# Fitting a nanobody to the protein component of ribonuclease P

Lysine and arginine are awkward partners for a binder. Their charged tips are comfortable in water, their long stems are flexible, and covering them costs energy unless something replaces the water they lose. The site considered here, on the protein component of ribonuclease P from Clostridia, mixes these residues with acidic, aromatic and small polar ones, so a binder has to reconcile several kinds of chemistry at once.

The binder is a nanobody of 120 residues, with three variable loops called CDR1, CDR2 and CDR3. All structures and outcomes here are predictions from a structural model, and none has been checked by experiment.

Target sequence: MTYNLYCIDLLQEVWGESEIIESLKKDSEFRRVYEEGRSTASSYLVLFWLKKGSDNNRFGFTVSKKVGTAVTRNKIKRRLKEIVRRWLSHLLKPGYDMVIIARPWVKSLNFYEIKQDLKKLFQEADLFTDRS

Starting nanobody: QVQLVESGGGLVQPGGSLRLSCAASGFTLSKYFNSWVRQAPGEGFEWVSSIFMNGGTLDGDSAKGRFTTSRDDAKNTLYLQMSNLQPEDTGVYYCATDELLMGDDESDSWGQGTQVTVSS

Computed backbone of the complex, before any changes:
Amino acid sequence: MTYNLYCIDLLQEVWGESEIIESLKKDSEFRRVYEEGRSTASSYLVLFWLKKGSDNNRFGFTVSKKVGTAVTRNKIKRRLKEIVRRWLSHLLKPGYDMVIIARPWVKSLNFYEIKQDLKKLFQEADLFTDRS
Amino acid sequence: QVQLVESGGGLVQPGGSLRLSCAASGFTLSKYFNSWVRQAPGEGFEWVSSIFMNGGTLDGDSAKGRFTTSRDDAKNTLYLQMSNLQPEDTGVYYCATDELLMGDDESDSWGQGTQVTVSS
């Protein structure tokens, strides 16, 4: 019985990595979220969210050029996508278009610090599901 | 050509007030997310406040209760009204336009900065 715990851990790792983020694609979709949605921020990140009529969640990611080189910006973007991917379908309320903006100061944070900061913003936005 | 020009800095006594301005040319401020940031001598940049395209604002911890960010769309100018200034507020203040990019990463624009010095 206990040896299955290691298989469950491996399945959870694989399961999380198989989730696919649905993205915002057009400038008009980003603009609508900025203009019609709600927002919150920290020194490192900004979160916009907009409730819509469909059940799927979609995400946009923007990284300030002042963070650094394209390599550094892509690394930050990948970290944000990884954090969000682990939250899909299990932890997030459905039906939102969301945009996450990485501010220049985010480059001073490690992965765990970015995750905790983003989690705080999602908690402030009430985007996590209830667990009762 | 895109430009941001900050002004309104100067020397002020503790408890005093200043109004900073940031005039934009070559683009429309209200189409972007705009921010005030500052840098004290020997320190990194600190976020002060931001204003969204719809006029809503967010304040950093250092700004809450003392500073007010606003934008005059007709003049294409961003403002920071600072009150109850303290020596810790000394630094160079920059305005930045965060281009909220659609499908691509684009650079923010920053001005040259304006010096604020708070001392007796």

Residues are numbered sequentially along each chain, with no antibody numbering scheme. Each design is made from the current lead and compared with it, and its changes carry forward only if it takes over. The starting nanobody, our first lead, has no reliable placement on the target.

## The binder's three loops

The first design, F52Y, adds a hydroxyl to an aromatic ring in CDR2, and predicted binding is reduced. Neither version docks convincingly, so there are no contacts to explain the difference.

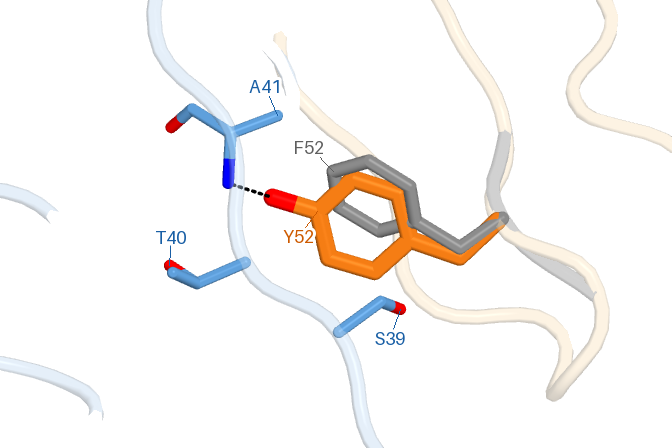
F52Y near target Ser39, Thr40 and Ala41, with the old binder laid onto the new pose; in close-ups the old side chain is gray, the new one orange and target residues blue. Here and below, any dashes link polar atoms that lie close in one sampled model; a bond that most other predictions lack is treated as absent in the text.

With D108Y in CDR3, the modelled interaction gets weaker. An acid gives way to a bulky ring, and the binder's position remains uncertain.

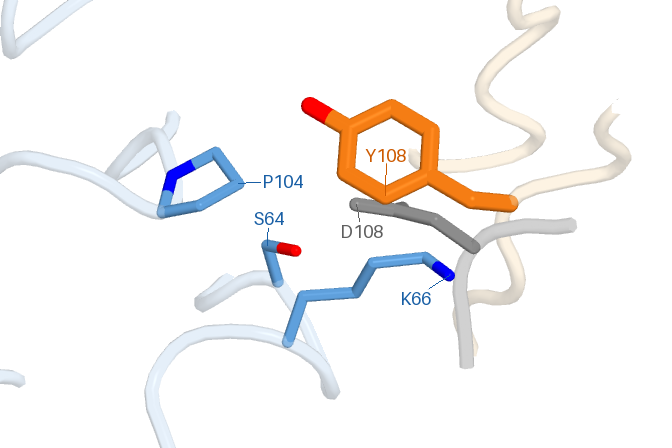
D108Y with target Ser64, Lys66 and Pro104.

Combining G103M, S107T and D108Y also reduces predicted binding. CDR3 gains bulk and loses a flexible glycine, without finding a settled place on the target.

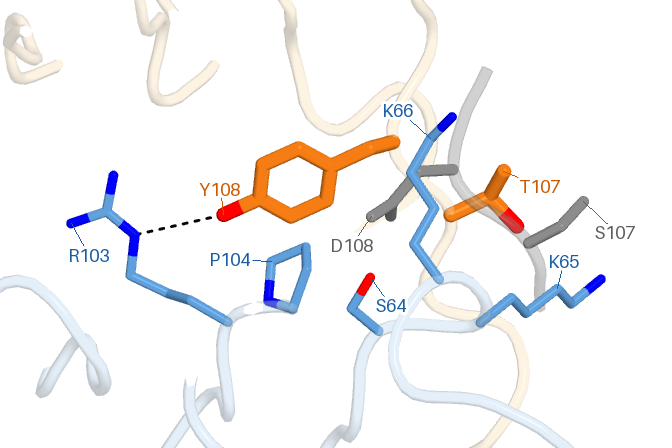
D108Y and S107T with target Ser64, Lys65, Lys66, Arg103 and Pro104.

K31D, F52Y and M102P alter one residue in each loop, and the modelled interaction weakens. The design reverses a charge in CDR1 and puts a rigid proline in CDR3, but offers no dependable contacts to interpret.

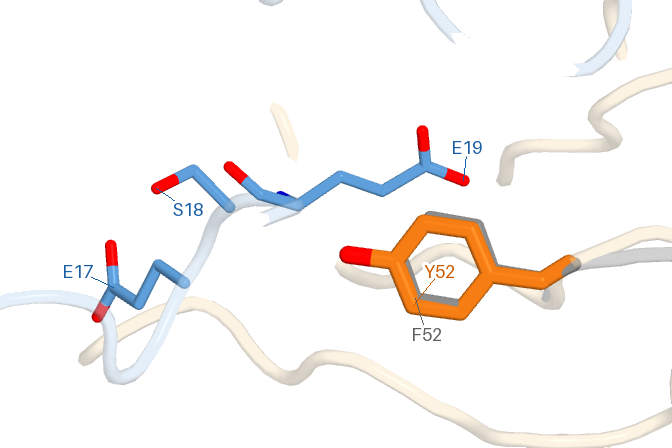
F52Y near target Glu17, Ser18 and Glu19, with the old binder laid onto the new pose.

For F33E, S35A, L100M and E106L, predicted binding is reduced. In effect an acid moves from CDR3 to CDR1, where it replaces a ring, and the docking stays unresolved.

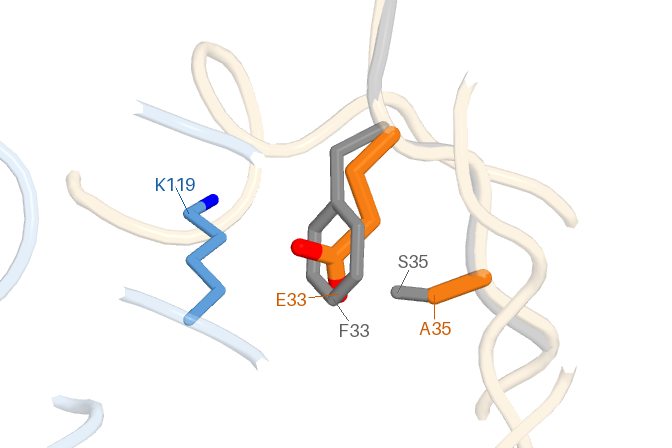
F33E and S35A near target Lys119, with the old binder laid onto the new pose.

G103M, D105Q and E106Q give a weaker modelled interaction. Neutralizing CDR3 acids could lessen attraction to a basic surface, though without a trustworthy structure that is only a guess.

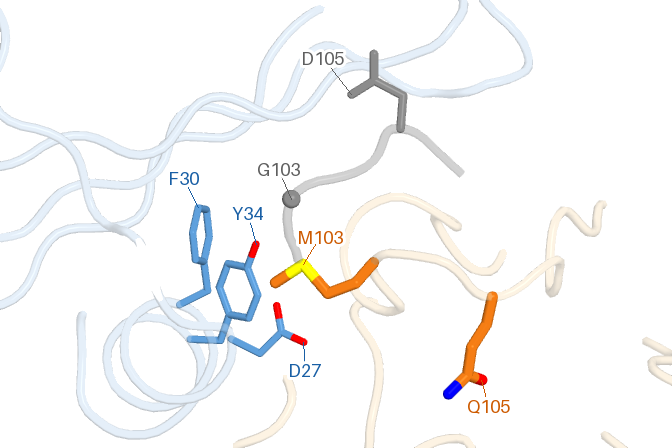
G103M and D105Q near target Asp27, Phe30 and Tyr34, with the old binder laid onto the new pose.

L101A trims a CDR3 leucine to a methyl group and leaves predicted binding essentially unchanged. As neither version has a defined interface, this says little about the leucine's worth.

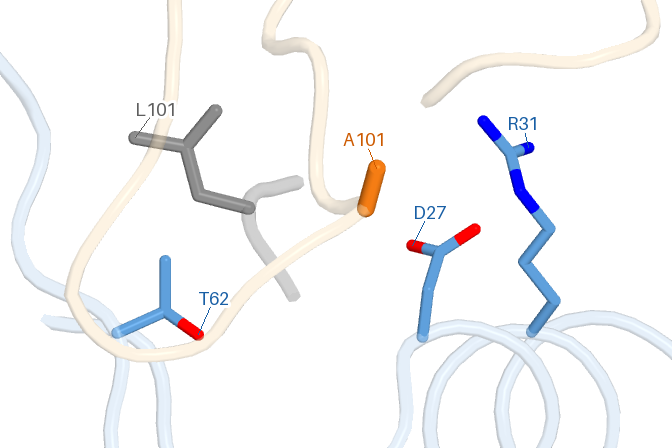
L101A with target Asp27, Arg31 and Thr62.

N54W, L58M and L101F reduce predicted binding. The added aromatic surface in CDR2 and CDR3 does not produce a credible complex.

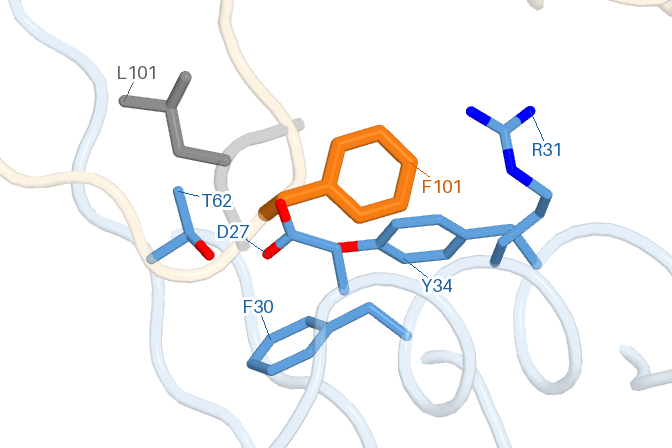
L101F with target Asp27, Phe30, Arg31, Tyr34 and Thr62.

After S35D, L100V, E106M and D108N, the modelled interaction is about as before. CDR1 gains an acid and CDR3 loses two, and the placement is still unclear. The starting nanobody remains the current lead.

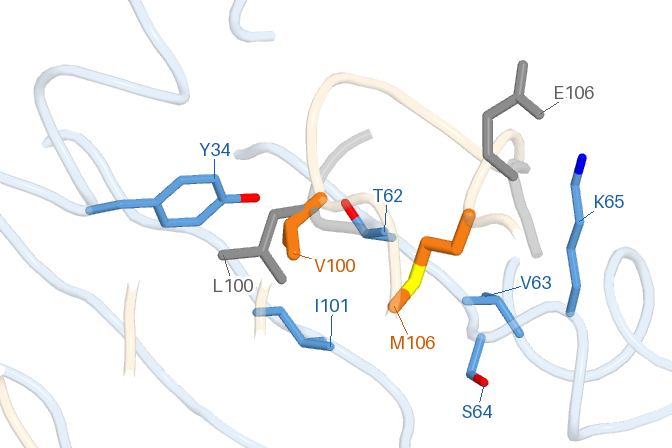
L100V and E106M with target Tyr34, Thr62, Val63, Ser64, Lys65 and Ile101.

With L58N, M102P and D105P, predicted binding is improved, and this design becomes the current lead. The binder now has a definite position. In CDR2, its Asn58 hydrogen-bonds to the backbone of target Ser39 and Ala41 and rests against Thr40, all on one strand. An amide suits exposed backbone, offering hydrogen bonds that leucine's side chain cannot make.

In CDR3, binder Pro102 lies against the ring of target Phe30, while binder Pro105 only grazes target Lys65. The prolines may also stiffen the loop into a useful shape. However, M102P appeared earlier in a design that fared worse, and nothing here isolates any one change.

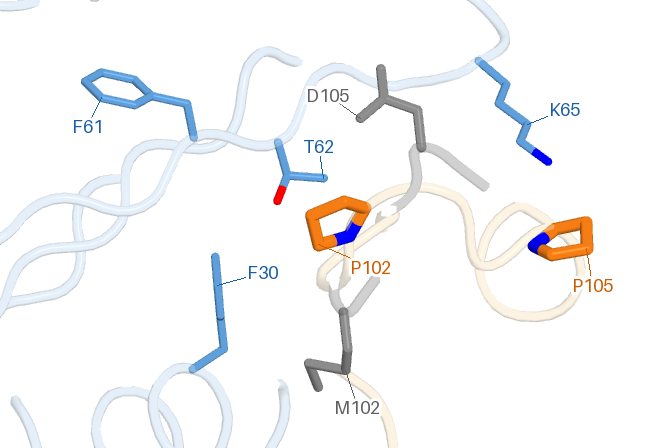
M102P and D105P with target Phe30, Phe61, Thr62 and Lys65, the old binder laid onto the new pose.

## Around the target's Arg103

D98E lengthens an acid at the base of CDR3 by one methylene, and the modelled interaction gets much stronger. Both the old aspartate and the new glutamate form a salt bridge with target Arg103, so the new contacts lie elsewhere: binder Phe52 now meets target Thr40, and binder Met53 and Leu100 meet target Phe48.

The extra reach probably lets the salt bridge hold while the neighboring loops settle more comfortably. This change stands alone, so it earns the credit, and Glu98 joins the current lead.

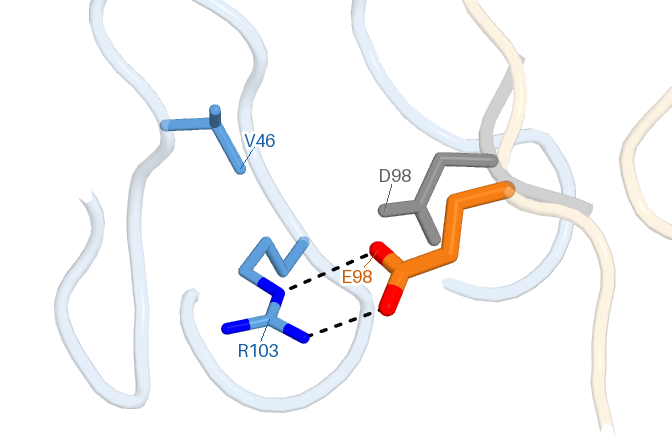
D98E with target Val46 and Arg103.

S35A, D104R and P105A sharply reduce predicted binding. In the lead, binder Ser35 hydrogen-bonds to target Arg103, binder Asp104 lightly touches target Lys65, and binder Pro105 has no consistent contact. After the changes, the binder no longer has a reliable placement at all.

Each change has a plausible cost. Alanine lacks the serine's hydroxyl, arginine brings positive charge near a lysine, and losing proline loosens the loop. This design cannot tell them apart.

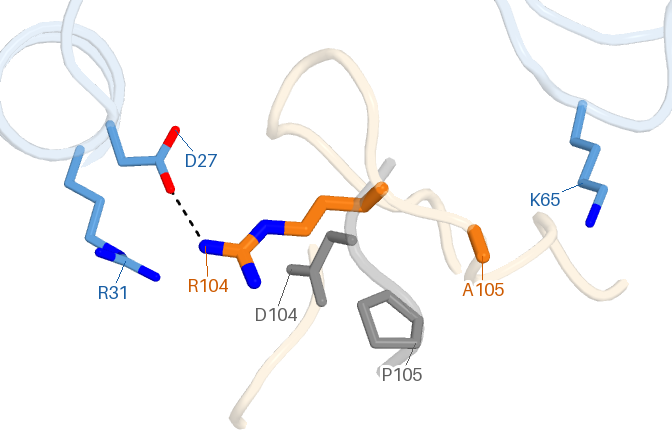
D104R and P105A with target Asp27, Arg31 and Lys65.

## CDR1 and CDR2 against the target's strands

F33Q, F52Y and L101W make the modelled interaction weaker. Binder Phe33 sits against target Val46 and Arg103 in the lead, whereas glutamine only skims that patch. Binder Tyr52 keeps target Ser39 and Phe48, trading Thr40 for Val46. Binder Leu101 spans Asp27, Phe30 and Arg31 on a target helix, but the larger tryptophan holds only Arg31.

CDR2 picks up contacts with target Glu35 and Ser39, while binder Ser35 loses its bond to target Arg103 and binder Met53 and Leu100 leave target Phe48. Poorer nonpolar fit at binder positions 33 and 101 is a reasonable explanation.

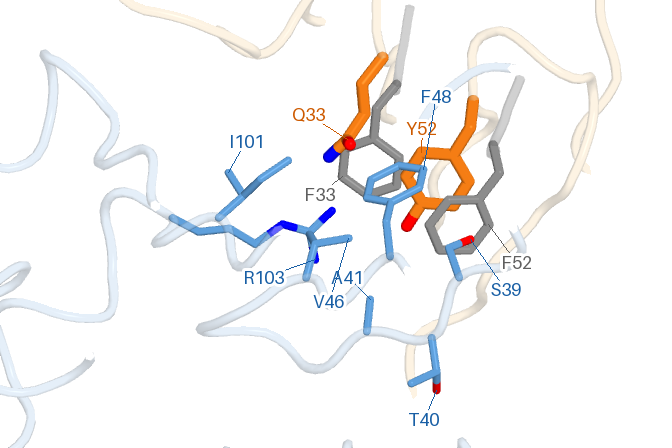
F52Y and F33Q with target Ser39, Thr40, Ala41, Val46, Phe48, Ile101 and Arg103.

When F52Y comes with K31N and G56Q, predicted binding is improved, and all three enter the current lead. Binder Gly56 had no lasting contact. Glutamine there hydrogen-bonds to the backbone of target Gly37 and Ser39, bonds to the Ser39 side chain and lies along Arg38, placing another amide on the stretch that binder Asn58 already holds.

Binder Asn31 just brushes target Arg31, where the old lysine made no steady contact. Binder Tyr52 shifts from target Ser39 and Thr40 toward Val46 and keeps Phe48. Binder Phe33 gains target Phe48 and Ile101 as binder Met53 and Leu100 leave Phe48, and binder Asn54 bonds to the backbone of target Tyr34. The glutamine is the most visible addition, though it is not tested alone. Tyrosine at 52, present in several weaker designs, is evidently acceptable in this company.

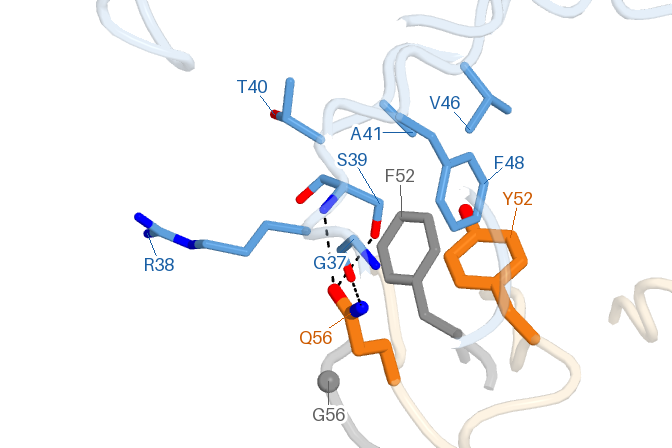
F52Y and G56Q with target Gly37, Arg38, Ser39, Thr40, Ala41, Val46 and Phe48.

N31S, F33I and Y52H leave the modelled interaction weaker. Binder Phe33 reaches target Tyr34, Phe48 and Ile101, but isoleucine keeps only Phe48. Binder His52 retains target Phe48 and bonds to Ser39, while giving up Val46. Binder Ser31 gains a hydrogen bond to target Arg31 through the backbone, binder Leu101 loses that arginine, and binder Asn54 moves its bond from target Tyr34 to Gly37.

The new hydrogen bonds apparently do not repay the lost packing. Both glutamine and isoleucine at binder position 33 make poorer contact here, suggesting that this patch prefers a broad ring.

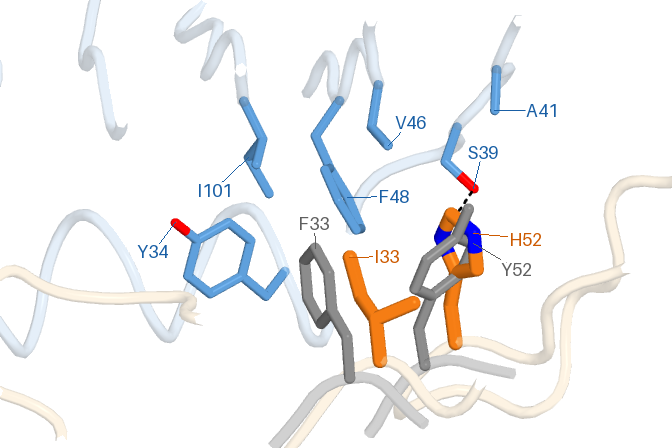
Y52H and F33I with target Tyr34, Ser39, Ala41, Val46, Phe48 and Ile101.

## CDR3 between the target's Asp27 and Lys65

With M53I, E99A, G103S and D108E, the modelled interaction gets stronger, giving a new current lead. Binder Ile53 covers target Tyr34 and Glu35 just as methionine did. Binder Glu99 leaned on target Lys65, while the small alanine only brushes target Thr62 and Ile101. Binder Ser103 adds a hydrogen bond to target Asp27, where glycine had no regular partner.

Binder Glu108 keeps the aspartate's bond to target Ser64, packs against that serine instead of Lys66, and bonds to the backbone of Lys65. Meanwhile, binder Asp104 loses its backbone bond with Lys65, and binder Asn54 swaps the backbone of target Glu35 for that of Gly37. Better polar anchoring on both sides of CDR3 may account for the gain.

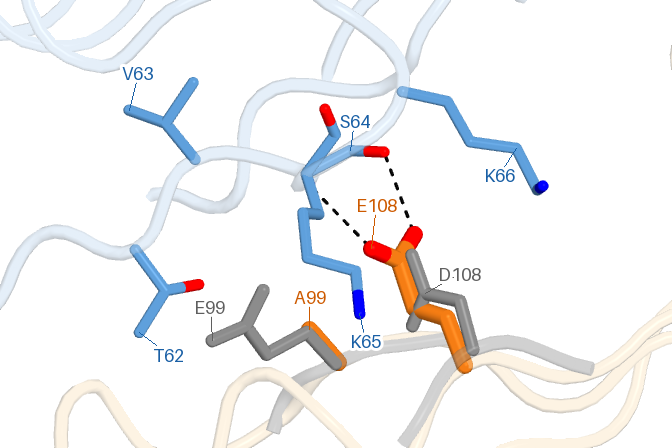
D108E and E99A with target Thr62, Val63, Ser64, Lys65 and Lys66.

Predicted binding is reduced by N58H, L101A, P105D and E106D. Binder His58 keeps the asparagine's contacts and adds a bond to the backbone of target Ser39, so it shows no obvious defect. Binder Ala101 still touches target Asp27 and Phe30 but falls short of Arg31, which binder Asn31 now engages through a backbone bond. Binder Ile53 also loses target Glu35.

Binder Asp105, like the proline, hardly meets target Lys65, and binder Asp106 fails to keep the glutamate's salt bridge to it. Thinner helix contact, a looser loop and the missing bridge could all contribute.

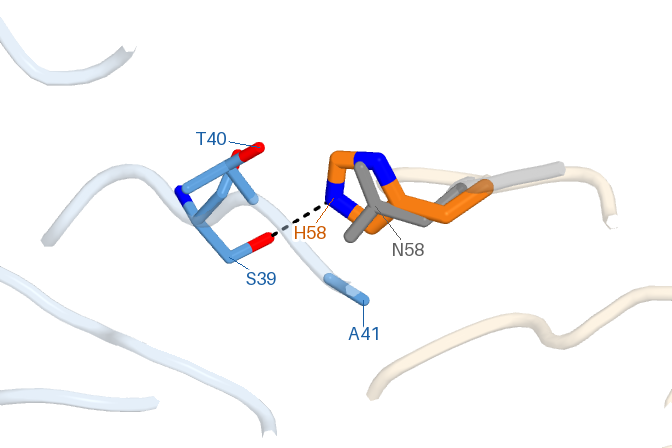
N58H with target Ser39, Thr40 and Ala41.

Y32F, L100M and E106D improve predicted binding, and all are kept. Binder position 32 in CDR1 has no steady target contact with either ring. Binder Met100 retains the leucine's packing and backbone hydrogen bond with target Tyr34, and adds a backbone bond with Thr62, perhaps because the unbranched side chain lets the loop sit differently.

This time binder Asp106 does keep the salt bridge to target Lys65. The shorter acid can therefore reach, and its earlier failure probably reflects the changes around it, such as the loss of binder Pro105.

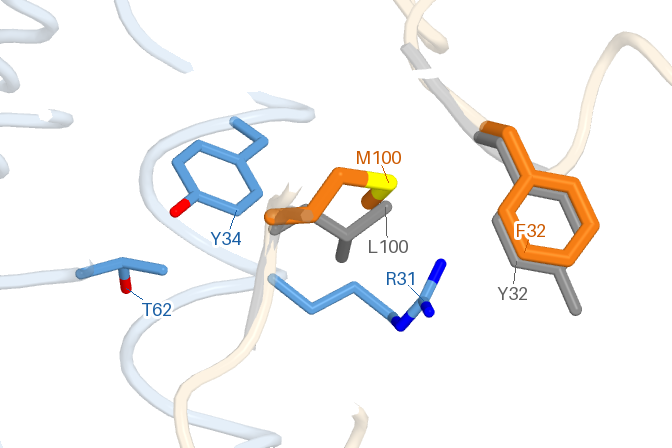
L100M and Y32F with target Arg31, Tyr34 and Thr62.

## The whole interface

That last design is the best overall, with a confidently modelled interface and predicted binding greatly improved over the start.

Final nanobody: QVQLVESGGGLVQPGGSLRLSCAASGFTLSNFFNSWVRQAPGEGFEWVSSIYINGQTNDGDSAKGRFTTSRDDAKNTLYLQMSNLQPEDTGVYYCATEAMLPSDPDSESWGQGTQVTVSS

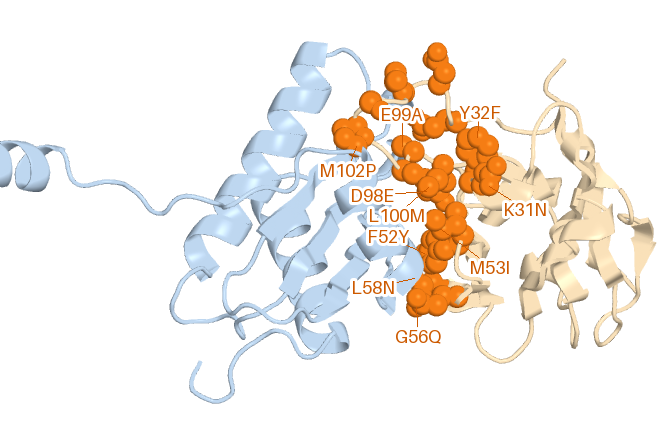
The final complex, with the target pale blue, the binder pale orange and side chains that differ from the start as orange spheres.

The predictions favor an acid of suitable length against target Arg103. Glutamate at binder position 98 is the best-supported choice, and binder Ser50 and Trp47 also contact that arginine. Near target Ser64 and Lys65, they favor acids at binder positions 106 and 108, the first for a salt bridge and the second for hydrogen bonds.

Along target Gly37 to Ala41, the favored partners are amides that can bond to backbone: binder Asn54, Gln56 and Asn58. The nonpolar patch of target Val46, Phe48 and Ile101 suits the rings of binder Phe33 and Tyr52. On the target helix, binder Ile53 and Met100 cover Tyr34, binder Leu101 and Pro102 cover Phe30, and binder Ser103 bonds to Asp27. The unchanged framework helps too, with binder Val37 and Phe45 against target Trp105 and binder Trp110 against target Lys66.

The cautions are less certain, because they come from grouped changes. The predictions favor keeping the ring at binder position 33, the hydroxyl at 35 and the proline at 105, and avoiding a much larger or smaller side chain at 101 or a positive charge beside target Lys65.